An antibody Fv against a Pseudonocardiaceae antitoxin

The surface we are covering is a largely helical stretch of an antitoxin from Pseudonocardiaceae, interrupted by a short loop. It is rich in lysine and arginine, with a few acidic residues among them.

Here is the target: MAKLLRKLTVVAGAAGAARQYVKKNPDKVNRVAEQAGRFINKRTKGKYHGKVDDAIRKVQTATDKVARS

And here is the starting Fv: VH: QVQLVQSGSELKKPGASVKVSCKASGYTFTDYDMHWVRQAPGQGLEWMGWIFTGTGEPTYADDFKGRFVFSLDTSVSTAYLQISSLKAEDTAVYYCARAKLSLGALDYWGQGTLVTVSS VL: DIVMTQSPLSLPVTPGEPASISCKSSQSLTLSDSGSSSLAWYLQKPGQSPQLLIYWASKRFSGVPDRFSGSGSGTDFTLKISRVEAEDVGVYYCKQSYEWLAFGQGTKLEIK

In silico complex, binder last:
Amino acid sequence: MAKLLRKLTVVAGAAGAARQYVKKNPDKVNRVAEQAGRFINKRTKGKYHGKVDDAIRKVQTATDKVARS
Amino acid sequence: QVQLVQSGSELKKPGASVKVSCKASGYTFTDYDMHWVRQAPGQGLEWMGWIFTGTGEPTYADDFKGRFVFSLDTSVSTAYLQISSLKAEDTAVYYCARAKLSLGALDYWGQGTLVTVSS
Amino acid sequence: DIVMTQSPLSLPVTPGEPASISCKSSQSLTLSDSGSSSLAWYLQKPGQSPQLLIYWASKRFSGVPDRFSGSGSGTDFTLKISRVEAEDVGVYYCKQSYEWLAFGQGTKLEIK
């Protein structure tokens, strides 16, 4: 679980090469992150969705910052 | 414009079954999971569980493992709650509510469906 | 299981005065990595379904007036209304989603 959460954060936190895609497509990136989190919650039956939800919140905060830069 | 519209009130006798519907609009139904919440008359909110709208796999809170069944029809963007072998203590308002992970919260709720079970 | 305890259970308030509602959890709701708390507040106005007010302990949901504010961390959380209006009457629920999901028992705010 923790490794999957870290992978979601890193992927959606936008590597420098992916920054321009995020800037042009922030809603799509945020939607993909939400779907990844939902898949993790399905696997854990939502028992630990506090950690998953927080990871998704971090992704959306990061994409919002990139979209405005 | 996200909206969850539930089916109308139901009056049932003990031992019968009921199926409550929750039709979603204004968003892609399978992108957000659905929760069910019960409120007995004069009482607080009680979480019943949730359903993964991607495949229809339900998860129930411990008190709702048994006679309560969550299901979906994604072709009409609708979630269902079925209650079998109805008891008087099942009398309540039943809500559907959409989950948004980035908020850690249930952001939109249906209007509620009153199910009354009396002999 | 995480138990959510609200106080007071009934809160009569004079219009224009502040109101404060407490919510305590049996376990910490704060995520150690981020410091965020998996705590939300809902209002159920008379005859209506619940509506989201506050999420992540302190963030206002879209359309919620700024007289509503949330605070707290760990096991102790507070919802404040800086100046109560007639439209604020109803039952306020806190909700944890740190582990599974549970509501507090509710606080009924009414005008006296």

H: and L: mark the binder's heavy and light chains, each numbered sequentially, and unprefixed residues belong to the target. Every structure and effect here comes from a prediction model and may not reflect real binding. We compare each mutant with the reference, the best design so far.

1. Let's talk about H:L101Y and L:Y98F. The CDR-H3 leucine lies against E34, G37, R38, D53 and I56, while the CDR-L3 tyrosine only grazes the target. The pair is predicted to hurt binding. The model cannot place this mutant reliably; perhaps a ring is too bulky for the leucine's niche.

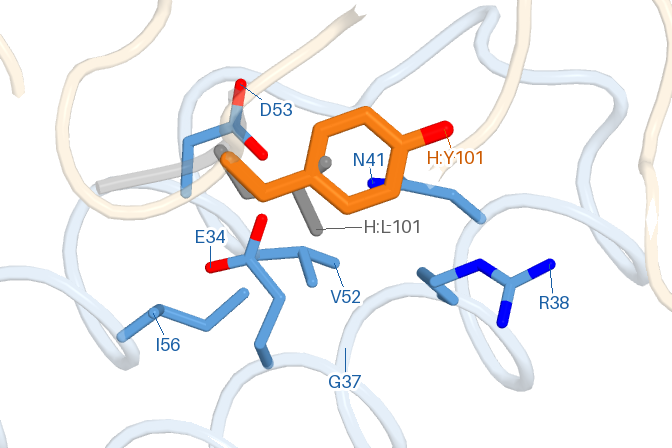
H:L101Y near E34, G37, R38, D53 and I56, with the old side chain gray, the new one orange and target residues blue. Here and below, any dashes link polar atoms that lie close in one sampled model; the discussion ignores those that don't recur across predictions.

2. Next come H:Y32R, H:F52S and H:E57K. H:Y32 touches E34; in CDR-H2, H:F52 rests on R38 and K42, and H:E57 forms salt bridges with K42 and K45. Carrying these, the binder is greatly impaired in predicted binding. No dependable pose emerges. Losing a ring and facing lysines with another lysine are both plausible costs.

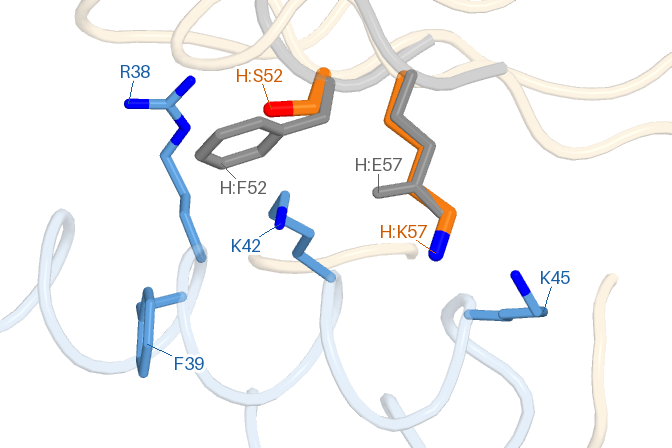
H:F52S and H:E57K, overlaid on the reference pose, beside R38, K42 and K45.

3. H:D33E lengthens the CDR-H1 acid that pairs with R38, and H:L101F replaces the CDR-H3 leucine. Computed binding is far worse than the reference's, and the placement is uncertain. Keeping charge and hydrophobicity is apparently not enough, so size may matter.

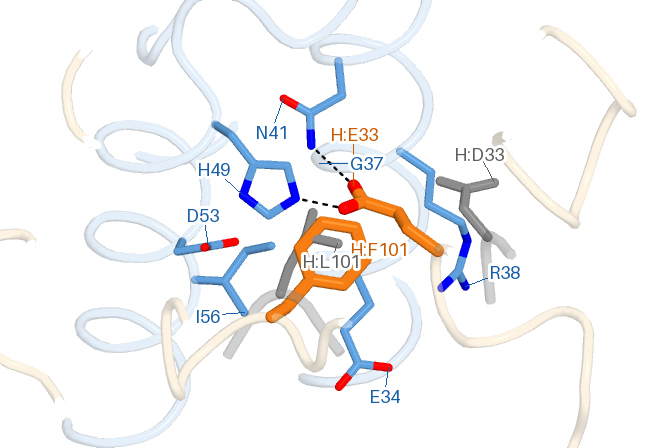
H:D33E and H:L101F near E34, R38, D53 and I56.

4. Consider H:T53S, H:G104P and L:S34A. H:T53 hydrogen-bonds to R38, H:G104 brushes D53, and L:S34 in CDR-L1 hydrogen-bonds to D54. They are expected to hurt binding badly. The pose is unresolved, but alanine lacks serine's hydroxyl, and proline could distort CDR-H3.

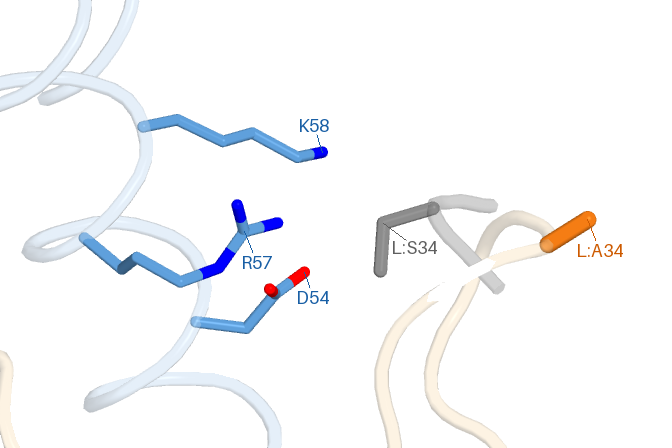
L:S34A, overlaid on the reference pose, near D54, R57 and K58.

5. H:T30V changes a residue whose backbone bonds to R38, and H:F52W enlarges the ring on R38 and K42. With both, predicted binding is severely impaired. We get no trustworthy complex; tryptophan may crowd those long side chains.

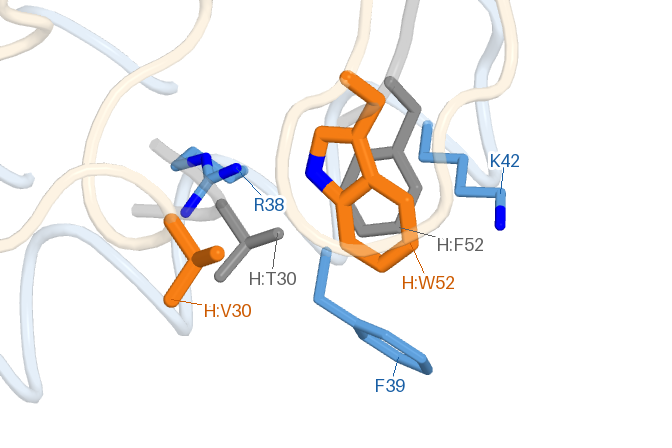
H:T30V and H:F52W beside R38, F39 and K42.

6. Now H:F52D and H:E57L replace the ring and acid flanking K42, while L:S38I changes a serine skimming G50. Modelled binding falls far below the reference's, with no settled pose. A new acid at H:52 seemingly cannot make up for the lost ring and salt bridges.

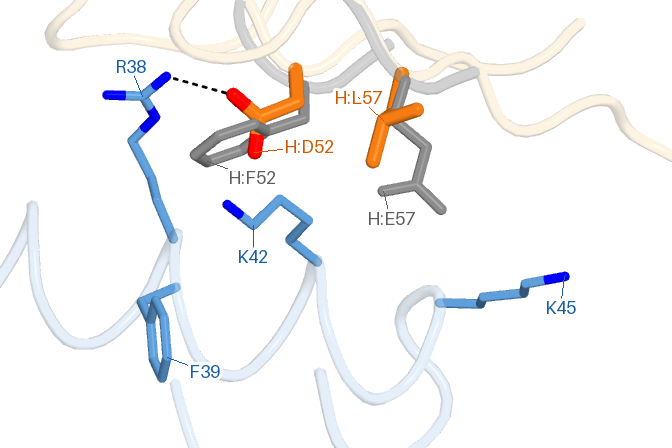
H:F52D and H:E57L near R38, K42 and K45.

7. Let's take H:S102Y and L:S97Q. The heavy-chain serine hydrogen-bonds to E34 and Q60 and touches I56; the light-chain one bonds to G50, backbone to backbone. The pair is predicted to hurt binding. The tyrosine still touches I56 and Q60 but loses both hydrogen bonds, while the glutamine keeps its bond and reaches H49. CDR-H1 also loses packing on E34, Q35 and R38, which may outweigh that gain.

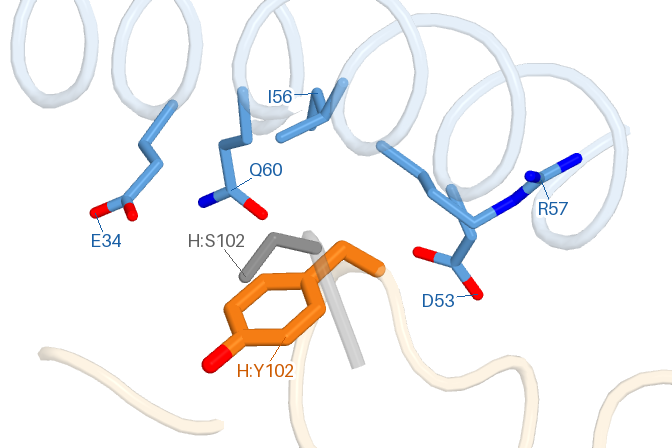
H:S102Y among E34, I56 and Q60.

8. H:D33E returns at the R38 salt bridge, now with H:L101G, which removes the side chain touching G37 and I56. This mutant is heavily impaired in computed binding and cannot be placed with confidence. Glycine probably leaves a gap, though the longer acid may share the blame.

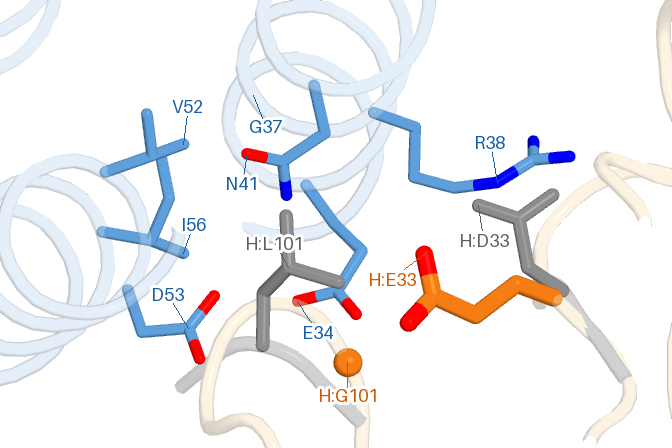
H:D33E and H:L101G, overlaid on the reference pose, near G37, R38 and I56.

9. Here are H:D31G, H:T53L and L:L101F. H:D31 touches Q35, and its backbone bonds to Q35 and R38; H:T53 also bonds to R38, and L:L101 has no consistent contact. Predicted binding is worse than the reference's. The pose is doubtful, but losing threonine's hydroxyl could matter.

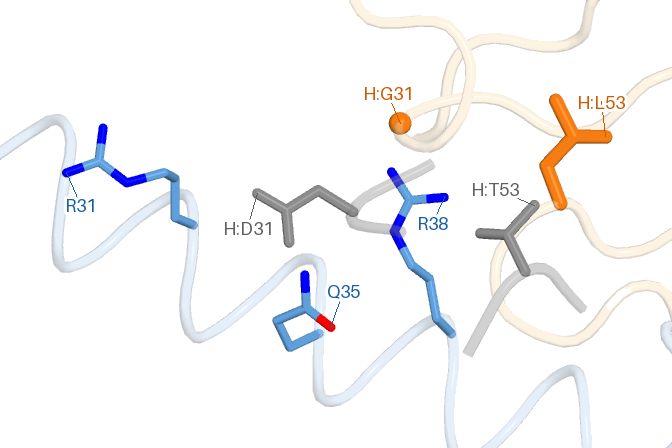
H:D31G and H:T53L near Q35 and R38.

10. Let's turn to H:D31A, H:G104N and L:S36L. These replace the aspartate on Q35, the glycine brushing D53, and a CDR-L1 serine hydrogen-bonded to D54 and R57. They are predicted to help binding, and this becomes the reference. Alanine keeps the backbone bond to R38, asparagine packs and hydrogen-bonds with D53, and leucine lies against R57. L:D33 also gains a salt bridge to K58, while a few packing contacts fade. The new grip on D53 is a plausible contributor, though we cannot separate the three.

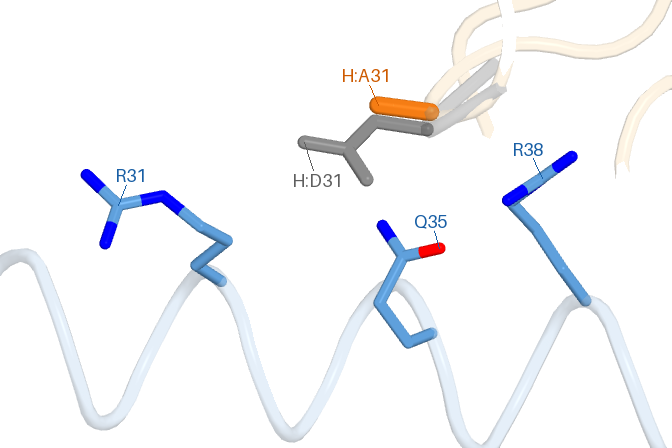
H:D31A near Q35 and R38.

11. H:F52W again enlarges the CDR-H2 ring, alongside H:S102L at a serine that now only skims the area around I56 and Q60. Carrying them, the binder is expected to be much weaker. No clear pose forms, and a second setback with tryptophan suggests it fits poorly.

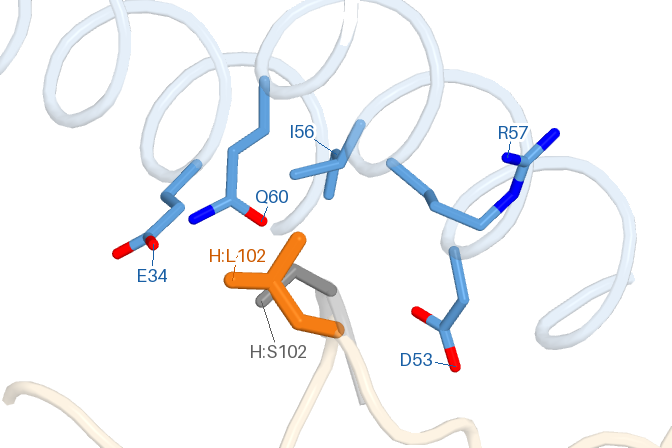
H:S102L near E34, I56 and Q60.

12. H:A31S and H:N104H alter the new backbone contact's residue beside R38 and the asparagine holding D53. Computed binding is far worse than the reference's. The placement is unreliable; histidine may be unable to reproduce asparagine's fit.

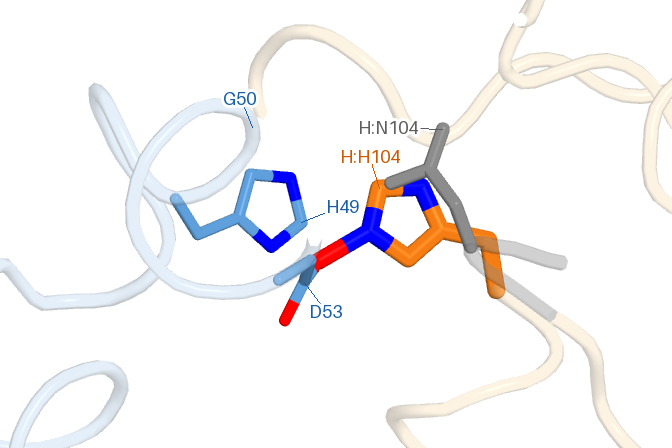
H:N104H beside H49, G50 and D53.

13. Let's look at H:A99D and L:L36M. The CDR-H3 alanine has no regular contact, and the leucine rests on R57. The pair is predicted to help binding, so we carry both forward. Methionine covers D54 as well as R57, perhaps thanks to its flexibility, while aspartate just reaches H49. H:K100 gains a salt bridge with E34 and H:L101 regains I56, so part of the benefit may be indirect.

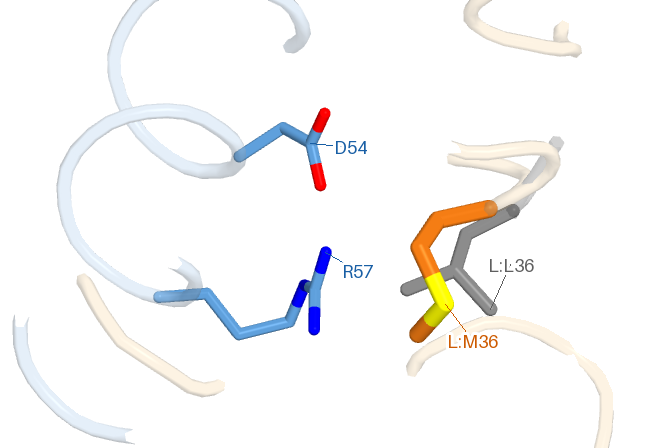
L:L36M beside D54 and R57.

14. Next are H:F52N, H:L101T and L:E99G. The ring currently touches N41 and K42, the leucine G37, R38, D53 and I56, and the CDR-L3 glutamate K47. With these, modelled binding is impaired. Asparagine only grazes R38, threonine keeps just D53 and I56, and glycine trades K47 for a backbone bond to H49. H:W50 also loses its bond to K45. The smaller side chains probably cover too little surface.

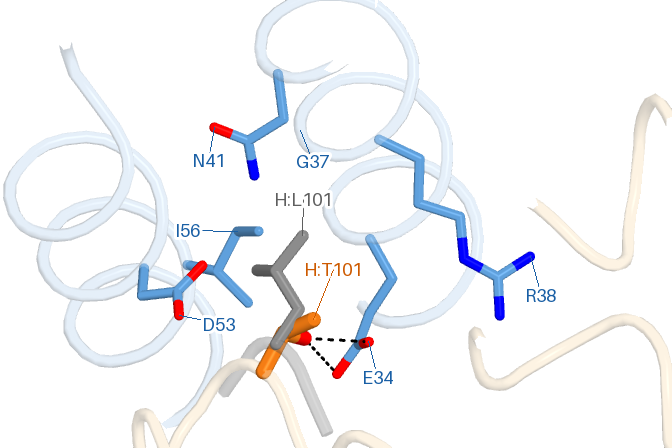
H:L101T among G37, R38, D53 and I56.

15. H:G54L and L:S38P change a CDR-H2 glycine and a CDR-L1 serine that lightly touch R38 and G50, respectively. Predicted binding is better than the reference's, and this mutant takes its place. Leucine reaches F39, proline settles against G50, and L:W100 recovers a backbone bond to K47, although H:S102 loses its bond to Q60. Both substitutions turn glancing contacts into nonpolar packing, which likely explains the gain.

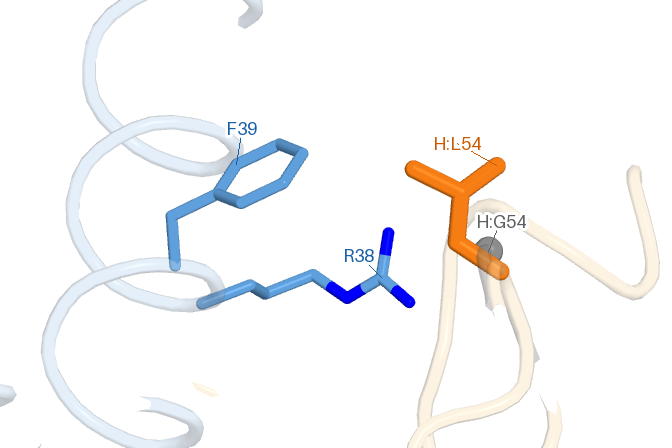
H:G54L beside R38 and F39.

16. Let's talk about H:D33T and H:W50N. The aspartate pairs with R38, and the CDR-H2 tryptophan spans N41, K42, K45 and G46, bonding to the K45 backbone. The pair is expected to hurt binding severely. No convincing pose remains, plausibly because a salt bridge and a broad aromatic surface go together.

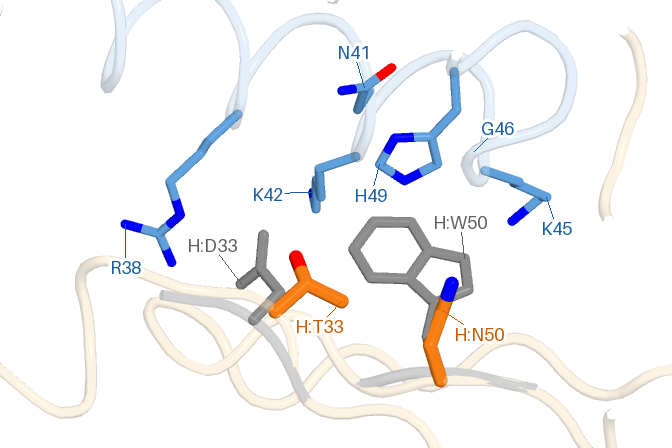
H:D33T and H:W50N, overlaid on the reference pose, near R38, N41, K42 and K45.

17. Now H:A31P, H:F52V and L:E99D. The alanine's backbone bonds to Q35 and R38, the ring touches R38, F39 and K42, and the glutamate forms a salt bridge with K47. Carrying these, the binder is greatly impaired in predicted binding. Its pose is uncertain, but proline constrains the backbone, and the other two substitutions shorten side chains that reach the target.

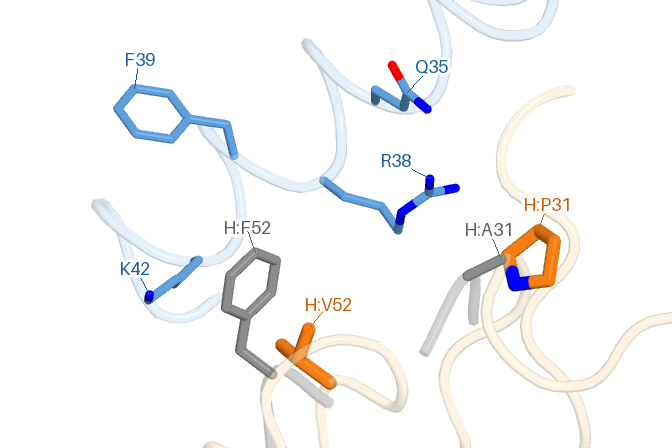
H:A31P and H:F52V near Q35, R38, F39 and K42.

The best design overall is mutant 15, carrying H:D31A, H:G54L, H:A99D, H:G104N, L:S36M and L:S38P. Its predicted binding is far better than the start's, with moderate confidence in the interface.

Here is its sequence: VH: QVQLVQSGSELKKPGASVKVSCKASGYTFTAYDMHWVRQAPGQGLEWMGWIFTLTGEPTYADDFKGRFVFSLDTSVSTAYLQISSLKAEDTAVYYCARDKLSLNALDYWGQGTLVTVSS VL: DIVMTQSPLSLPVTPGEPASISCKSSQSLTLSDSGMSPLAWYLQKPGQSPQLLIYWASKRFSGVPDRFSGSGSGTDFTLKISRVEAEDVGVYYCKQSYEWLAFGQGTKLEIK

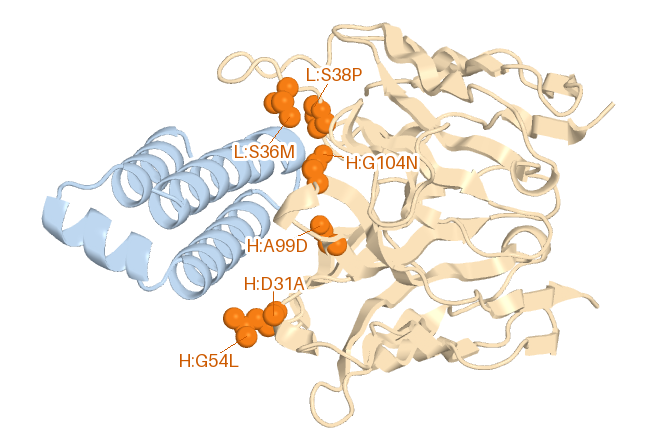
The final complex, with the target pale blue, the binder pale orange and side chains that differ from the start as orange spheres.

So what does this target want? The predictions favor surrounding R38 with an aspartate at H:33, a threonine at H:53 and backbone bonds from H:30 and H:31. They favor acids facing the lysines, H:E57 for K42 and K45 and L:E99 for K47, and broad rings at H:W50, H:F52, L:W56 and L:W100. Leucine suits H:101, between G37 and I56.

They also favor nonpolar side chains at H:54 for F39, L:38 for G50 and L:36 for D54 and R57, with neutral hydrogen-bond donors, H:N104 and L:S34, facing D53 and D54. H:D99 bonds to H49 in the final model, but sits close to the like charge of D53.

The predictions discourage resizing H:F52 or H:L101, enlarging H:S102, and disturbing the acids paired with R38, K42 and K45. Since substitutions always come in groups here, each single-position preference remains an inference.